Student: The target is a WYL domain-containing protein from Actinomycetes.

Target sequence: MPYAHDVSVLLHTSLAQAQRRIPPTVGTLTEVATGVRLTARAEHLDGAAQMLAGLGWPFTVERPAELRAEVRALATRLLAHADAGE

Starting minibinder: MEGYSKEQIKEIVLLGVEEMIKDEPRFKEEYEKLKKILLDISDIDDDALDEIIKILTEEDSKEFEAQFGGGFVPNYKGFKKYLEKIAEEKFKKQ

Tutor: Every structure and outcome here comes from prediction rather than measurement.

Student: Should I expect the binder mutation V73F to leave binding to the target intact, or change it?

Tutor: Change it, much for the worse, the predictions say. Binder Val73, in a loop, makes a backbone hydrogen bond with target Arg41 and rests against target Arg41 and Glu43. With phenylalanine, no reliable binding arrangement emerges. The ring may be too bulky beside this target strand. The starting design remains the parent.

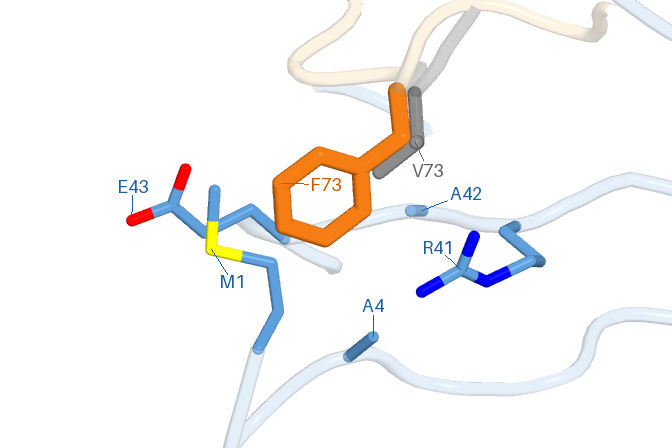
V73F with target Met1, Ala4, Arg41, Ala42 and Glu43, showing the old side chain in gray, the new in orange and target residues in blue. These views use one predicted model apiece and draw its polar contacts as dashes; the discussion ignores those that don't recur across predictions.

Student: Briefly: G71R and binding?

Tutor: It severely impairs predicted binding. Like the glycine, binder Arg71 bonds to the backbone of target Glu43, and it adds a salt bridge to that residue and contact with target His44. However, binder Gly70 loses its backbone bond to target Ala48, and binder Phe79 leaves target Pro24. The loop may need glycine's flexibility to sit properly.

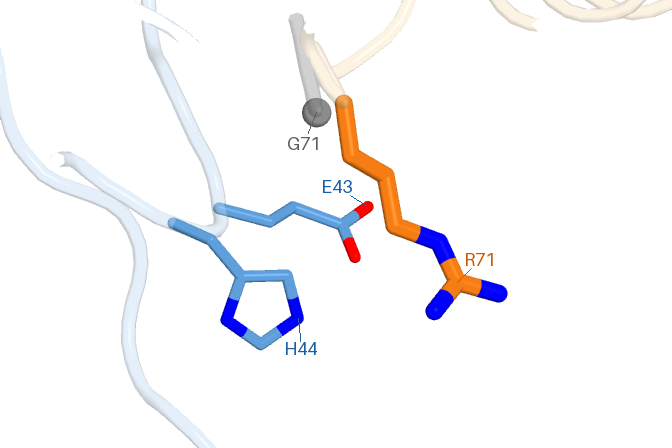
G71R with target Glu43 and His44.

Student: Would D23N with A66R help or hurt the interaction?

Tutor: Help, by prediction. In binder helix 1, Asp23 only grazes target Gln19 and Arg20, whereas Asn23 settles against Gln19. Position 66, in binder helix 3, has no lasting target contact before or after. A neutral amide may suit the target's glutamine, but neither mutation is tested alone. Both carry forward in the new parent.

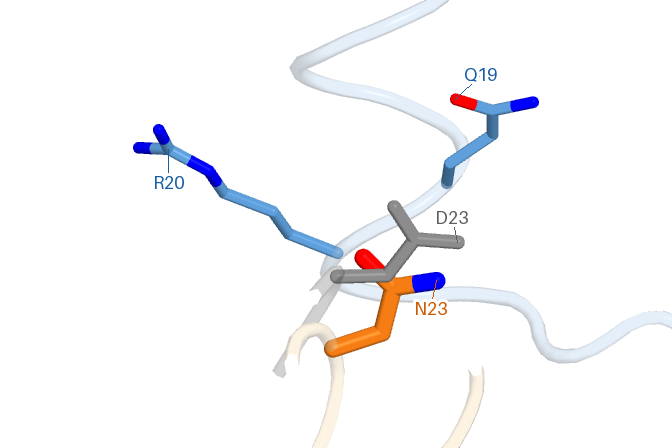
D23N with target Gln19 and Arg20.

Student: Do G70K and N75A turn this into a better or a worse binder?

Tutor: A far worse predicted binder. In the parent's loop, Gly70 bonds to the backbone of target Ala48. Binder Asn75 hydrogen-bonds with target Pro24, Thr25 and Thr28 while lying along Thr25 through Gly27. This design cannot be placed with confidence. Alanine has no amide for hydrogen bonding and lysine restricts the backbone more than glycine, so either could be responsible.

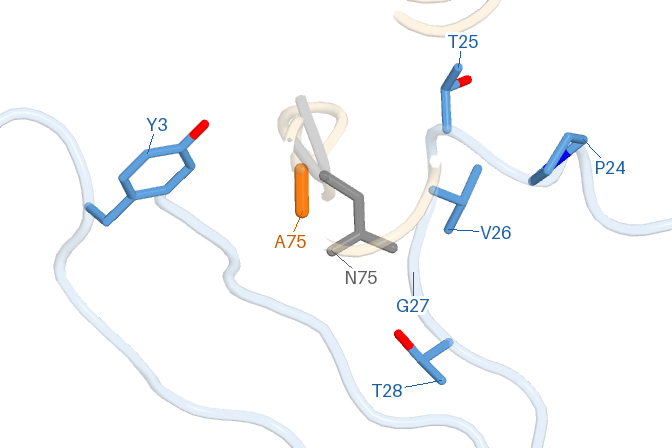
N75A with target Tyr3 and Pro24 through Thr28.

Student: Describe the change in predicted affinity from F72E with F79M.

Tutor: Predicted affinity falls steeply. The binder's loop residue Phe72 covers a hydrophobic patch of target Val26, Ala40, Ala42, Ala48 and Met51. Phe79, in binder helix 4, leans on target Pro24 and Thr25. The mutations leave no convincing complex. Burying a charge in that patch is probably costly, though losing the ring at 79 may matter too.

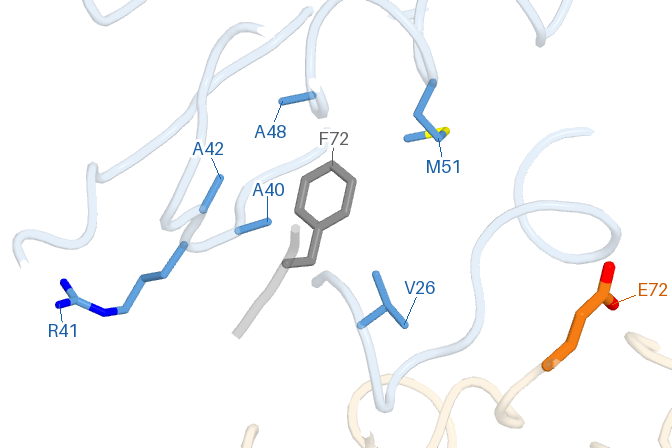
F72E laid onto the earlier design's pose, with target Val26, Ala40, Ala42, Ala48 and Met51.

Student: Relative to the parent, is the Y82R design a tighter or a looser binder?

Tutor: Much looser, as modelled. Both residues touch target Pro24 from binder helix 4. With arginine, binder Ser61 gains a hydrogen bond to the backbone of target Thr25, but binder Phe79 loses target Pro24. Aromatic rings stack well against proline, and a flexible, charged chain seems a poor substitute.

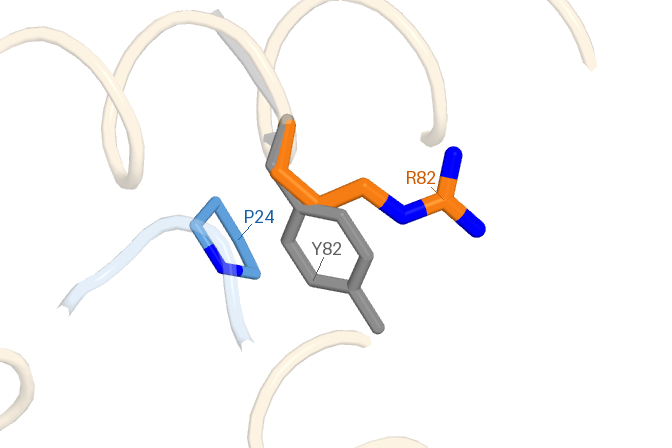
Y82R with target Pro24, the old binder laid onto the new pose.

Student: Should I expect D60N with G70Y to leave binding intact, or change it?

Tutor: Expect a large change for the worse. Asn60, in binder helix 3, keeps the aspartate's hydrogen bond and packing with target Thr25. Binder Tyr70 touches target Gly47 and Gln50 but lacks the glycine's backbone bond to target Ala48. That lost bond is a plausible cause, although removing the charge at 60 could contribute.

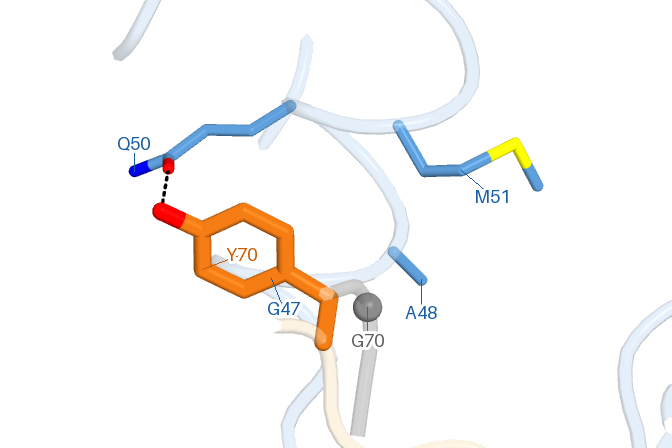
G70Y with target Gly47, Ala48, Gln50 and Met51.

Student: Briefly: N23H, F64W, G70H and N75W together, and binding?

Tutor: They greatly impair predicted binding. In the parent, Asn23 meets target Gln19, and Phe64 of binder helix 3 nestles against target Pro23, Val26 and Met51, while binder Gly70 and Asn75 supply hydrogen bonds. The new design has no dependable docking position. Every replacement is larger, which suggests crowding, but no single mutation can be blamed.

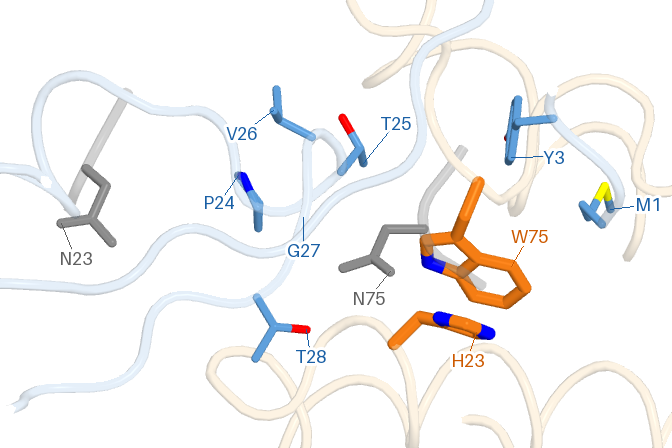
N75W and N23H with target Met1, Tyr3 and Pro24 through Thr28.

Student: Would D60Q help or hurt the interaction?

Tutor: Hurt, in the prediction. Binder Gln60 keeps the hydrogen bond and packing with target Thr25 and also reaches target Pro23. Binder Ser61 gains a bond to the target's Thr25 backbone, but binder Arg26 comes close to target Arg21. Repulsion between those arginines, or loss of the aspartate's charge, may outweigh the gains.

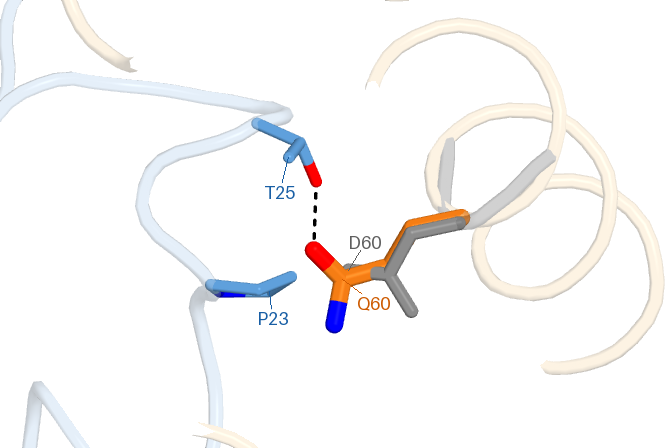
D60Q with target Pro23 and Thr25.

Student: Do F64L and N75V make a better or a worse binder?

Tutor: A much worse one, as computed. No trustworthy arrangement on the target is found. Leucine offers less surface than binder Phe64 for target Pro23, Val26 and Met51, and valine cannot form side-chain hydrogen bonds as binder Asn75 can. Either loss might explain the result.

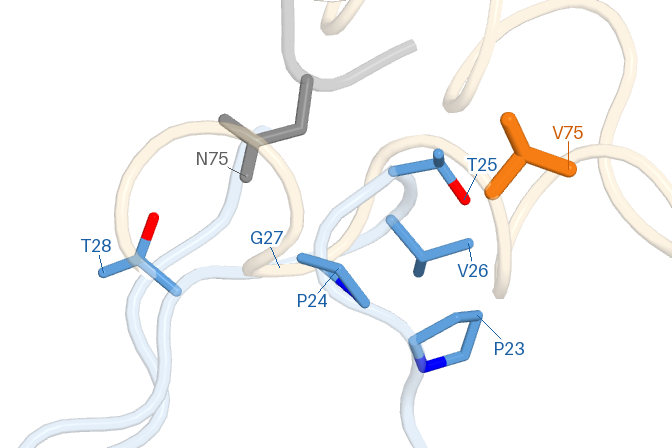
N75V laid onto the earlier design's pose, with target Pro23 through Thr28.

Student: How does predicted affinity change with F79L?

Tutor: Predicted affinity falls sharply. Binder Phe79 spans target Pro24 and Thr25, whereas leucine reaches only Thr25. Binder Asn75 also loses touch with target Gly27. Being hydrophobic is apparently not enough here: the broad ring may both cover the proline and support the neighbouring binder loop.

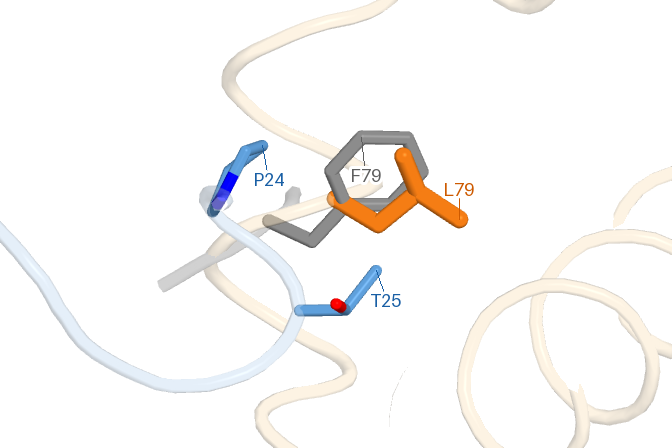
F79L with target Pro24 and Thr25.

Student: Is the F72Y design tighter or looser than the parent?

Tutor: Looser, by prediction. Binder Tyr72 retains target Val26 and Ala42 but gives up Ala40, Ala48 and Met51. Binder Gly70 loses its bond to target Ala48, although binder Ser61 now touches target Thr25. As with glutamate, a polar group seems unwelcome in this hydrophobic patch.

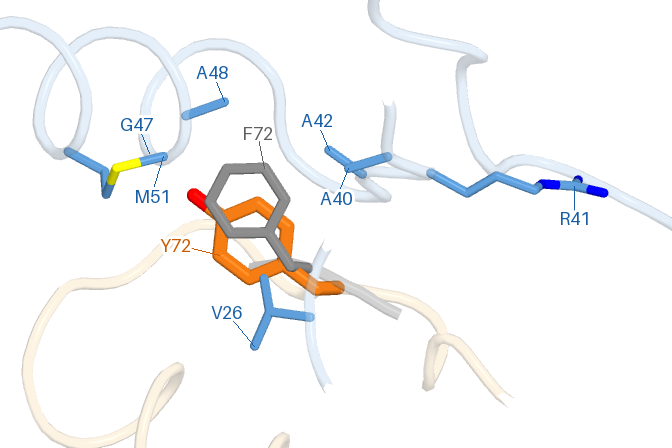
F72Y with target Val26, Ala40, Ala42, Ala48 and Met51.

Student: Should I expect E24S, R26N, K81E and E88K to leave binding intact, or change it?

Tutor: Expect a change for the better. In a binder loop, Glu24 has no persistent target contact, whereas Ser24 lies against target Arg20 and hydrogen-bonds to its backbone. Binder position 26 in that loop, and 81 and 88 in helix 4, make no stable contact before or after. The new bond may help, as may removing a positive charge near target Arg21, but the effects cannot be separated. This design becomes the parent.

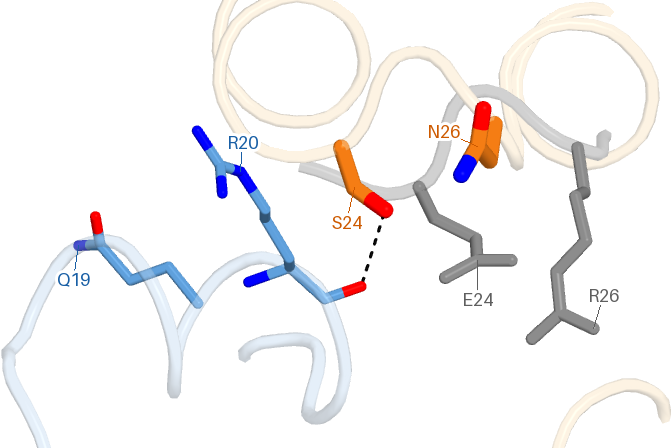
E24S and R26N with target Gln19 and Arg20, the old binder laid onto the new pose.

Student: Briefly: N23K and binding?

Tutor: It impairs predicted binding. Binder Lys23 keeps the asparagine's contact with target Gln19 and adds a hydrogen bond, while binder Ser24 gains one to that glutamine's backbone. These contacts do not explain the decline. Positive charge near target Arg20 and Arg21 is one possibility.

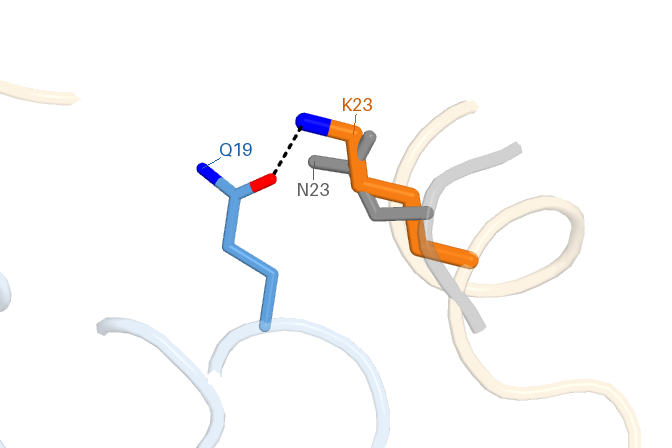
N23K with target Gln19.

Student: Would P25S help or hurt the interaction?

Tutor: It is predicted to help. The binder's loop residue Pro25 has no steady hold on the target, but Ser25 rests on target Arg20 and forms a backbone-to-backbone hydrogen bond, while binder Ser24 lets go of that arginine. Binder Phe27, Leu56 and Phe64 gain contact with target Pro23, Thr25 and Ile22, respectively. Replacing proline frees the backbone and supplies an amide hydrogen, which may let the loop settle closer. P25S joins the parent.

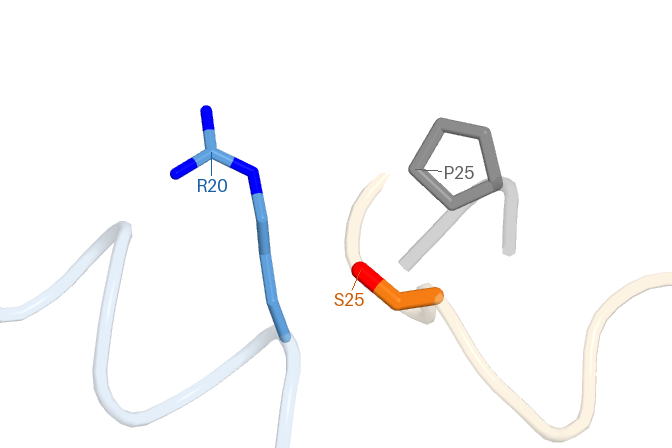
P25S with target Arg20.

Student: Do L56Y and F68W give a better or a worse binder?

Tutor: A worse one, as modelled. Both sit in binder helix 3. Leu56 lies against target Thr25, which tyrosine hardly reaches. Binder Phe68 only brushes target Arg21 and Met51, while tryptophan rests on Arg21. That gain may not repay the loss at 56, though neither mutation is isolated.

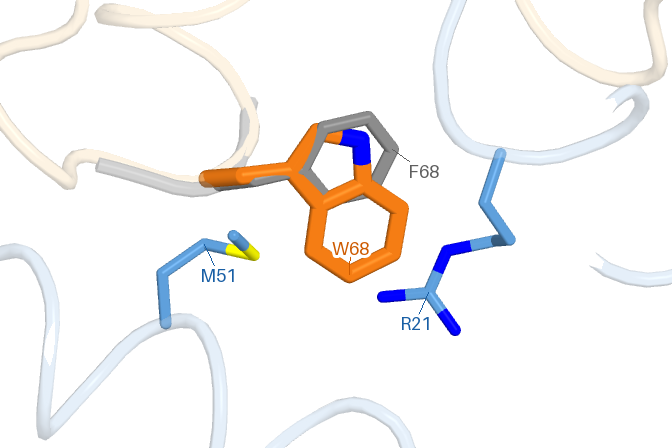
F68W with target Arg21 and Met51.

Student: Describe the change in predicted affinity from M20V.

Tutor: Predicted affinity falls. Met20, in binder helix 1, reaches target Pro24, while the shorter valine makes no consistent contact. Binder Glu19, Ser61 and Val73 pick up target Pro24, Thr25 and Met1, respectively, but binder Asn23 and Ser25 lose their hold on target Gln19 and Arg20. Methionine's length may help position that stretch of the binder.

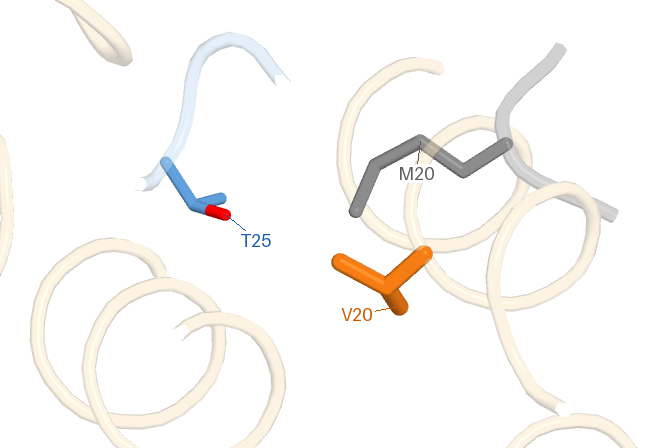
M20V with target Thr25, the old binder laid onto the new pose.

Student: Which design is best overall?

Tutor: The one carrying D23N, E24S, P25S, R26N, A66R, K81E and E88K. Its predicted binding is far better than the starting design's, and its interface is modelled with confidence.

Final sequence: MEGYSKEQIKEIVLLGVEEMIKNSSNFKEEYEKLKKILLDISDIDDDALDEIIKILTEEDSKEFERQFGGGFVPNYKGFKEYLEKIAKEKFKKQ

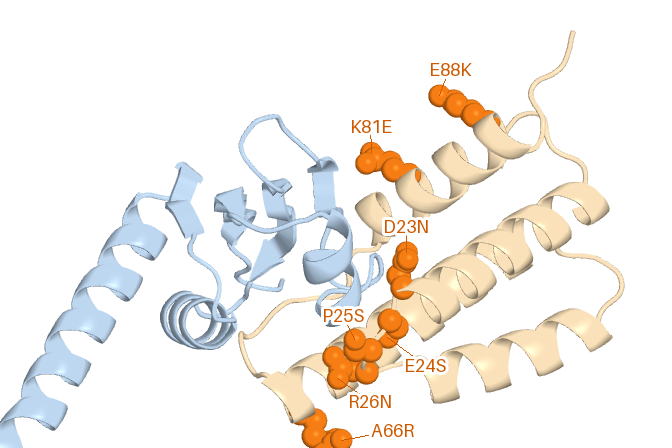
The final complex, with the target pale blue, the binder pale orange and side chains that differ from the start as orange spheres.

Student: What does this target want from a binder?

Tutor: The predictions favor a binder loop that hydrogen-bonds to the target backbone through Gly70, Gly71 and Val73, and sets Phe72 on the hydrophobic patch around target Val26, Ala42 and Met51. They favor aromatic rings at binder 79 and 82 against target Pro24, a long Met20 beside them, and binder Asp60 at target Thr25. Binder Phe64 and Asn75 also look central, although they, like Gly70, are only mutated in combination. Near target Gln19 and Arg20, they favor small, neutral polar residues, including binder Asn23 and Ser25.

They disfavor bulk at binder 71 or 73, polarity at 72, loss of the rings at 79 or 82, proline at 25 and lysine at 23. Extra contacts, even a salt bridge, can come with weaker predicted binding when existing backbone bonds or aromatic packing are lost.